# Editing a nanobody against a Paracoccaceae response regulatory domain

The target was a response regulatory domain-containing protein from Paracoccaceae, possibly just one domain of it.

Target sequence: MEDAGLGADIGTLIIVENFVEADDLRDAFERFHLGPVVHIRSVEHAQAILAETRHRPQLVVLGVTPDADTAQDLLMEQHLRGARILVLNGPPPEVEPLGIAHLSRPYAEDDLNRAIRQLMS

Starting nanobody: QVQLQESGGGLVQAGGSLRLSCAASERILNLYGVGWFRQAPGREREFLAQIRTILGTTYYAESVKDRTTISRDNAKNTVYLEMNNLNADDTGIYFCAAVRRPSRDSASAYAYWGQGTQVTVSS

The two are predicted to dock like this:
Amino acid sequence: MEDAGLGADIGTLIIVENFVEADDLRDAFERFHLGPVVHIRSVEHAQAILAETRHRPQLVVLGVTPDADTAQDLLMEQHLRGARILVLNGPPPEVEPLGIAHLSRPYAEDDLNRAIRQLMS
Amino acid sequence: QVQLQESGGGLVQAGGSLRLSCAASERILNLYGVGWFRQAPGREREFLAQIRTILGTTYYAESVKDRTTISRDNAKNTVYLEMNNLNADDTGIYFCAAVRRPSRDSASAYAYWGQGTQVTVSS
Repeated sequence: MEDAGLGADIGTLIIVENFVEADDLRDAFERFHLGPVVHIRSVEHAQAILAETRHRPQLVVLGVTPDADTAQDLLMEQHLRGARILVLNGPPPEVEPLGIAHLSRPYAEDDLNRAIRQLMS
Repeated sequence: QVQLQESGGGLVQAGGSLRLSCAASERILNLYGVGWFRQAPGREREFLAQIRTILGTTYYAESVKDRTTISRDNAKNTVYLEMNNLNADDTGIYFCAAVRRPSRDSASAYAYWGQGTQVTVSS
């Protein structure tokens, strides 16, 4: 393994367009031992990859502004399979649901670390 | 199997508002969506609103969208329906329902239903 290849197990799936942000996220998740990290730029591509039954990430990061139904479907399927979810630039809920966290851009490393700790607690 | 229980029904004056609650026996995040339907005497159940659980996206029937709000409280495992400016046509039994697979307004897709709560609008 352990490149961004589609045939490998996935610890964390990052769905963001910006490659620099993706690299920063990868570094953080690897520090928290949440690898292997796979970066995809669109929800549609991520859905295609996850359709294979052996891909069960423990963490999914949604950082694009997709069609809301498509994003909800992907996130619900992964949530029901046990994945934790981080939503970038989503509106924060009044009460943060267990297993889901929100982080607004721009964010600092400390903010990201706090969100990861919340998700993994 | 998830169990749903509605509360908050009763008699409301025309022009008033209703606020209904739906308590779920499990975490609502384990449901794809939670919706509200109503049934007037002699008519079929009518979709009113749905909330998706992960992103909180809401959907409304066109006939009521301008005066209806669906919301949720994950900590209380509860979904709410508010509807304003009530009239006699709003009289009926209001049902909370849940779906575990993608669907929006088709009653036949909802696998879990509450027992319903009566709302009666008087002049």

None of these nanobodies was made or assayed, so every structure and outcome here is a prediction. Residues are numbered sequentially along each chain, not by an antibody scheme.

The site combined a helical stretch of the target, from A68 to L80, with nearby strand and loop residues such as V87, P97 and I100. Acidic D69 and D73 lay toward one end, Q72 near the middle, and nonpolar L75, M76 and L80 farther along, around H79. The starting nanobody covered this surface mainly with CDR1 and CDR2, with single contacts from CDR3 and the framework.

Each candidate was built from, and compared with, the best design so far, called the template.

## R52->T

The CDR2 edit R52->T was predicted to be harmful. Arginine had formed a salt bridge with target D69 and rested against Q72, whereas the candidate had no reliable binding pose. Threonine may have been too short to cover that part of the helix. The template stayed unchanged.

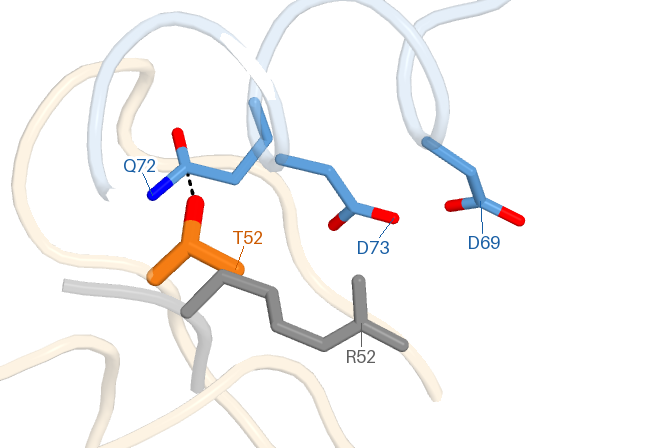
R52->T beside target D69, Q72 and D73, with the old side chain in gray, the new one in orange and target residues in blue. Dashes in these pictures mark polar contacts in a single prediction; the description keeps to bonds found in a majority of the models.

## R52->T and Y59->K

Pairing R52->T with Y59->K, also in CDR2, was predicted to be harmful too. Tyrosine had hydrogen-bonded to target D69, so both edits replaced partners of that aspartate. Lysine restored a positive charge to the loop, but the candidate still could not be placed confidently and was dropped.

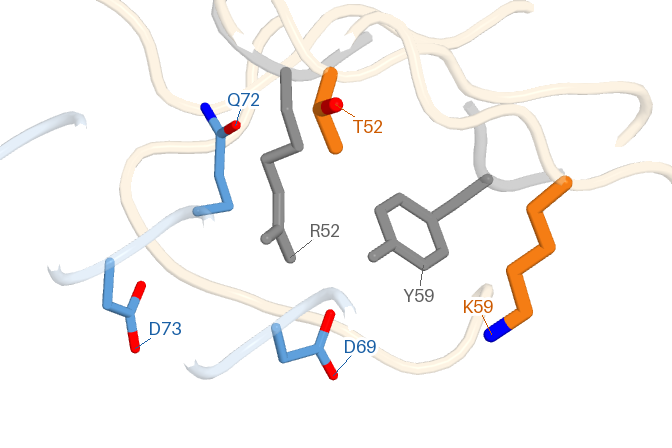
R52->T and Y59->K near target D69, Q72 and D73.

## T57->Y and Y59->F

In CDR2, T57->Y with Y59->F was predicted to be harmless, leaving things about level. The new tyrosine leaned on target A68, which threonine had only grazed. Phenylalanine, lacking a hydroxyl, lost the hydrogen bond to target D69 and just brushed A68. Gain and loss may have cancelled, and the template was retained.

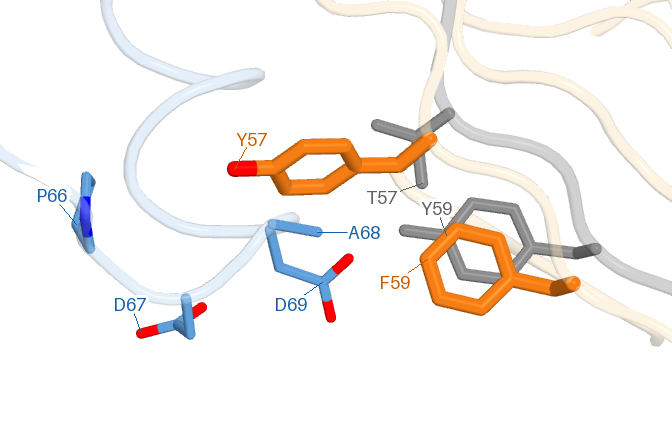
T57->Y and Y59->F with target P66, D67, A68 and D69.

## N30->H and T57->E

Combining N30->H in CDR1 with T57->E in CDR2 was predicted to be very harmful. Asparagine had sat against target L80, and threonine had skimmed A68. No dependable pose emerged. Histidine might have fitted poorly, or glutamate might have been repelled by the acidic end of the helix, but the effects could not be separated.

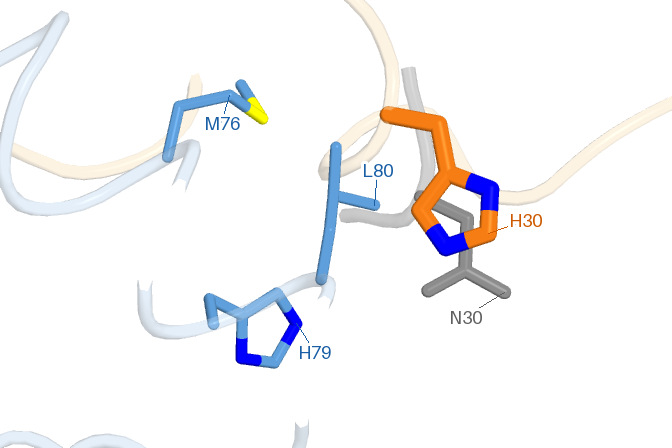
N30->H beside target M76, H79 and L80.

## Y32->G

The prediction for Y32->G in CDR1 was strongly harmful. Tyrosine had lain across target Q72 and D73 and hydrogen-bonded to the latter. Glycine removed the entire side chain, and the binding pose became uncertain. Lost ring packing was a likely cause, perhaps alongside a floppier loop.

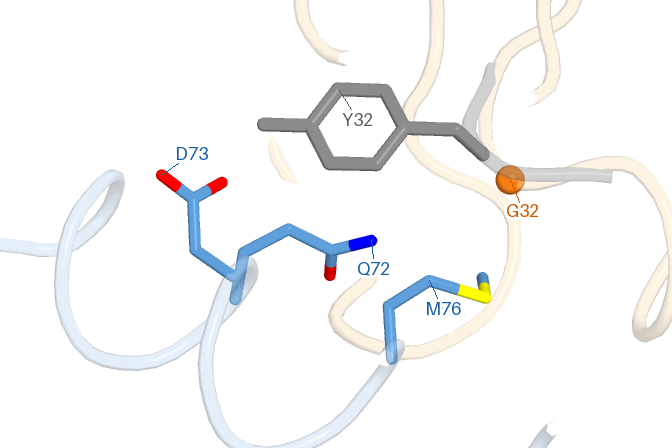
Y32->G overlaid on the template's pose, with target Q72, D73 and M76.

## L29->V and T53->N

Together, L29->V in CDR1 and T53->N in CDR2 were predicted to be harmful. Leucine had nestled among target H79, P97 and I100, with its backbone hydrogen-bonded to H79. Threonine had made only glancing contact with target Q72 and M76. Without a trustworthy pose for the candidate, neither edit could be singled out.

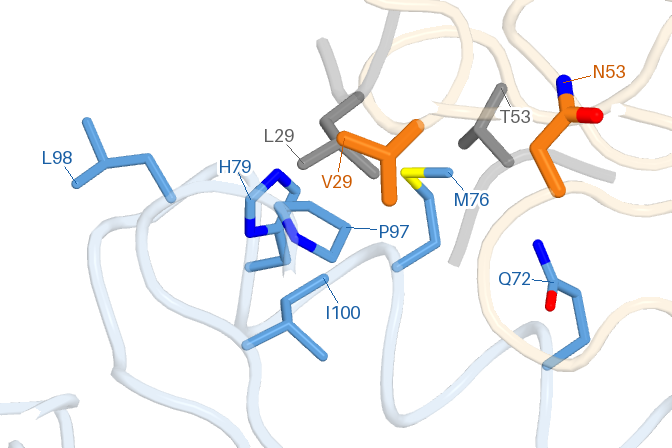
L29->V and T53->N among target Q72, M76, H79, P97 and I100.

## L29->H and Y32->S

Two CDR1 edits, L29->H and Y32->S, were predicted to be harmful. They replaced the leucine beside target H79, P97 and I100 and the tyrosine over Q72 and D73, leaving no clear pose. Losing the aromatic ring may have mattered again, although histidine could also have contributed. The starting design remained the template.

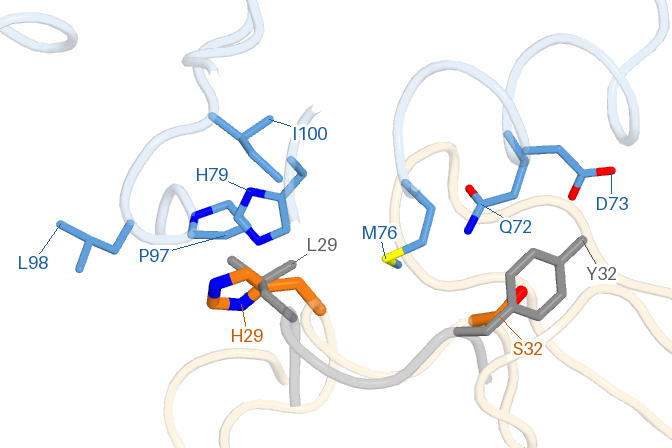
L29->H and Y32->S near target Q72, D73, H79, P97 and I100.

## L29->S and Y32->W

At the same positions, L29->S with Y32->W was predicted to be helpful. Serine kept only the contact with target P97. Tryptophan spread across target D69, Q72 and M76 and made a backbone hydrogen bond to Q72, though tyrosine's bond to D73 was gone.

Elsewhere, binder N74 gained a hydrogen bond to the backbone of target V95, and binder P102 met target D73. Binder R27 lost its bond to the backbone of target L98. The larger ring plausibly helped by covering more of the helix, but neither edit was tried alone. Both entered the template.

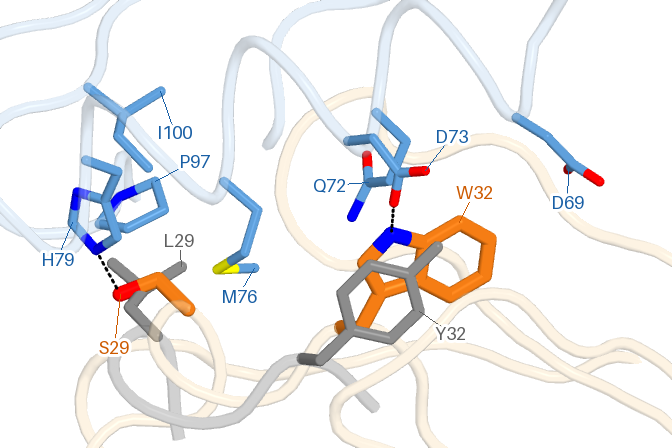
L29->S and Y32->W with target D69, Q72, M76, H79 and P97.

## S29->Q and W32->Y

Applied to the new template, S29->Q and W32->Y were predicted to be severely harmful. Serine had touched target P97, and tryptophan had spanned D69, Q72 and M76. The candidate found no convincing pose. Tyrosine had supported an interface in the starting design, so the trouble may have involved glutamine as well as the smaller ring.

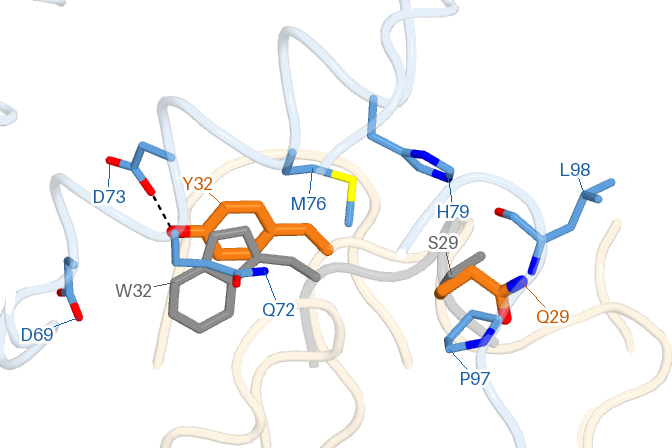
S29->Q and W32->Y beside target D69, Q72, M76, H79 and P97.

## R52->N and L55->E

The CDR2 pair R52->N and L55->E was predicted to be very harmful. Arginine had engaged target D69 and Q72. Leucine had tucked against target A68, A71, Q72 and L75, with a backbone hydrogen bond to Q72. No reliable pose remained. Putting a carboxylate on that largely nonpolar patch was probably costly, and asparagine may have been too short and polar for its position.

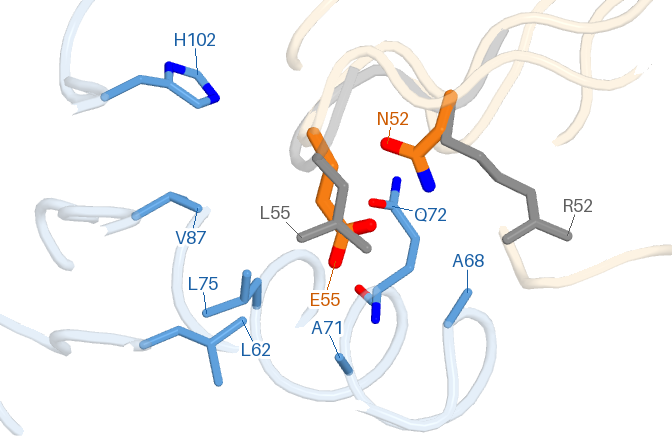
R52->N and L55->E overlaid on the template's pose, with target A68, A71, Q72, L75 and V87.

## R101->G and A109->G

In CDR3, R101->G plus A109->G was predicted to be helpful. Neither position made steady contact with the target before or after, although binder P102 shifted from target D73 to D69. The contacts did not explain the gain, though glycine's flexibility may have let the loop settle differently. Both edits were carried forward.

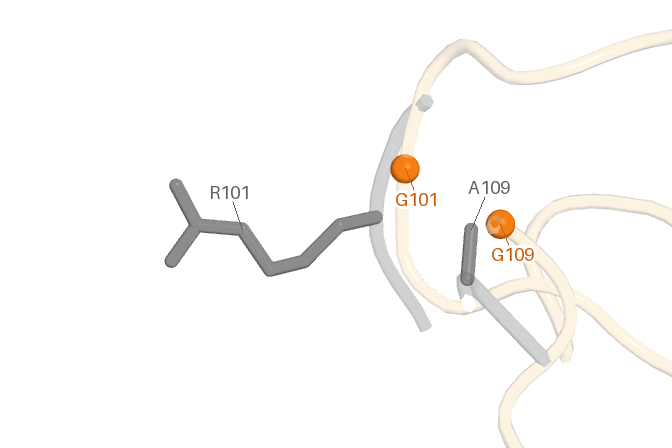
R101->G and A109->G, with no target residue close enough to be drawn.

## W32->H and T53->H

Introducing two histidines, W32->H in CDR1 and T53->H in CDR2, was predicted to be highly harmful. In this template, tryptophan covered target D69, Q72 and M76 and hydrogen-bonded to D73 and, through the backbone, Q72. Threonine only brushed target Q72 and M76. The candidate's pose was unresolved. A smaller, more polar ring may have replaced tryptophan poorly, or the second histidine may have crowded the interface.

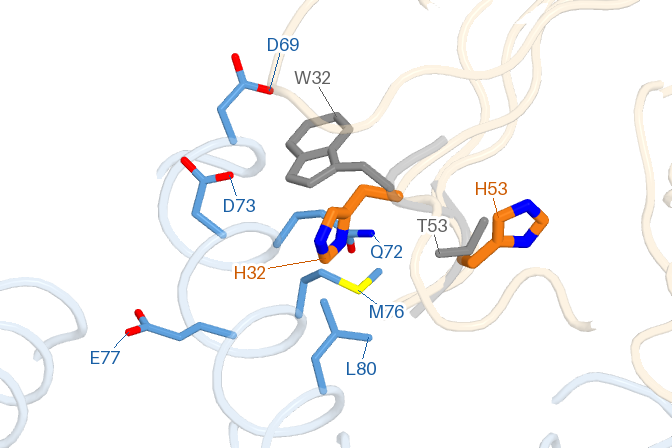
W32->H and T53->H overlaid on the template's pose, with target D69, Q72, D73 and M76.

## S29->V and L31->K

For S29->V with L31->K, both in CDR1, the predicted effect was very harmful. Valine still touched target P97 but lost the hydrogen bond that serine by then made to H79. Lysine, like leucine, hardly reached target M76.

Binder W32 moved toward target E77 and L80, losing its D69 contact and backbone bond to Q72. Binder N30 left target L80, while binder I54 gained a backbone bond to target Q72. The pattern suggested that CDR1 had slipped along the helix.

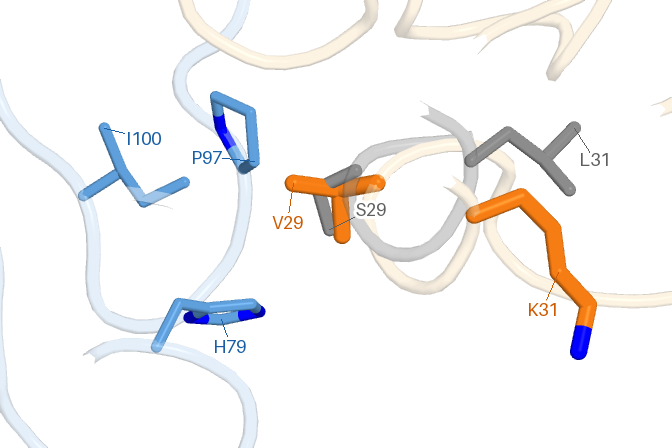
S29->V and L31->K with target H79, P97 and I100.

## L31->E and P102->R

L31->E in CDR1 and P102->R in CDR3 were together predicted to be strongly harmful. Arginine traded proline's contact with target D69 for packing and a salt bridge at D73, while glutamate stayed at the fringe of M76. Binder L55 reached target V87, and binder Y59 bonded to target D69.

However, binder S29 and N30 both lost hydrogen bonds to target H79, and the serine also left target P97. Loosening CDR1 apparently outweighed the new contacts, and the template stood.

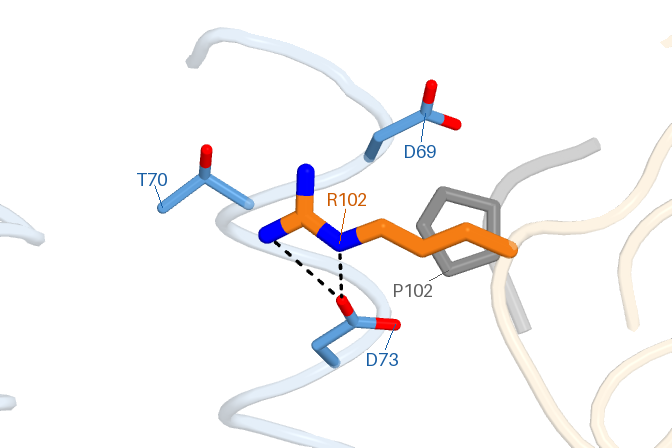
P102->R beside target D69, T70 and D73.

## R52->L

On its own, the CDR2 edit R52->L was predicted to be very helpful. Leucine gave up the salt bridge to target D69, kept the contact with Q72 and added one with A68. Meanwhile, binder R104 regained its original salt bridge with target D69, and binder P102 again touched target D73.

Position 52 therefore did not seem to need a charge. Leucine probably offered nonpolar reach that threonine lacked, while CDR3 satisfied the aspartate. This candidate became the template.

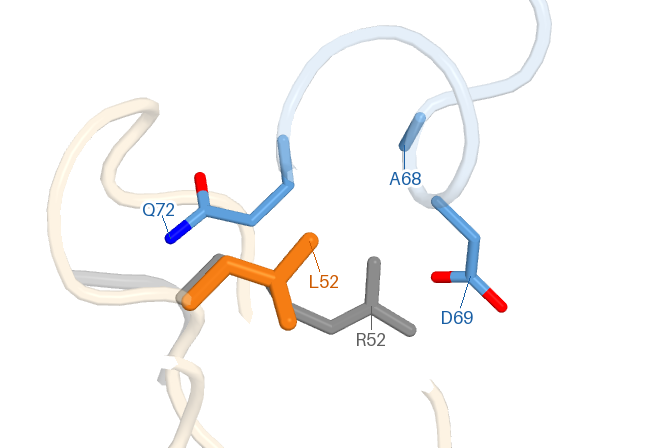
R52->L beside target A68, D69 and Q72.

## The resulting design

The best design carried L29->S, Y32->W, R52->L, R101->G and A109->G, and was predicted to be far better than the starting nanobody.

Final sequence: QVQLQESGGGLVQAGGSLRLSCAASERISNLWGVGWFRQAPGREREFLAQILTILGTTYYAESVKDRTTISRDNAKNTVYLEMNNLNADDTGIYFCAAVRGPSRDSASGYAYWGQGTQVTVSS

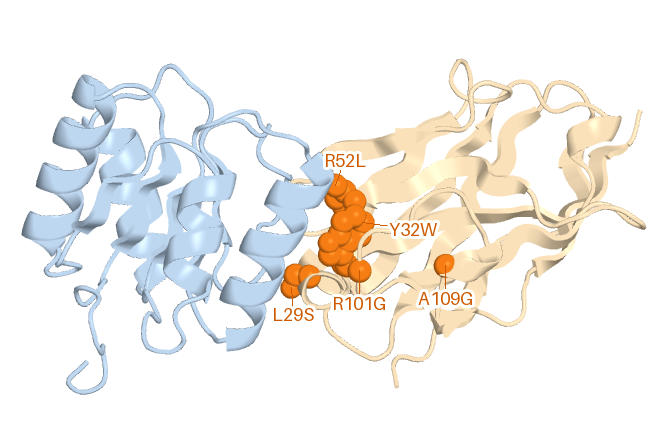
The whole final complex, with the target in pale blue, the binder in pale orange and side chains that differ from the start as orange spheres.

## What this target wanted

The predictions favored broad packing around target Q72. That meant a large aromatic side chain at binder position 32, with tryptophan in the best designs, and a nonpolar CDR2 cluster of L52, I54 and L55. Together these covered the target helix from A68 to H79 and reached I100.

Polar contacts secured the edges. The favored design had small hydrogen-bonding residues, S29 and N30, facing target H79. Its framework N74 bonded to the backbone of target V95, and its R104 supplied a positive charge for target D69. In CDR3, the predictions also favored the glycine pair at 101 and 109, with P102 against target D69 and D73.

They disfavored shrinking binder position 32 or putting a short polar residue at 52. New charges at binder positions 31, 55, 57, 59 and 102 appeared only in harmful candidates, though always alongside another edit. Preserving CDR1's hold and the packing along the helix appeared to matter more than adding a salt bridge.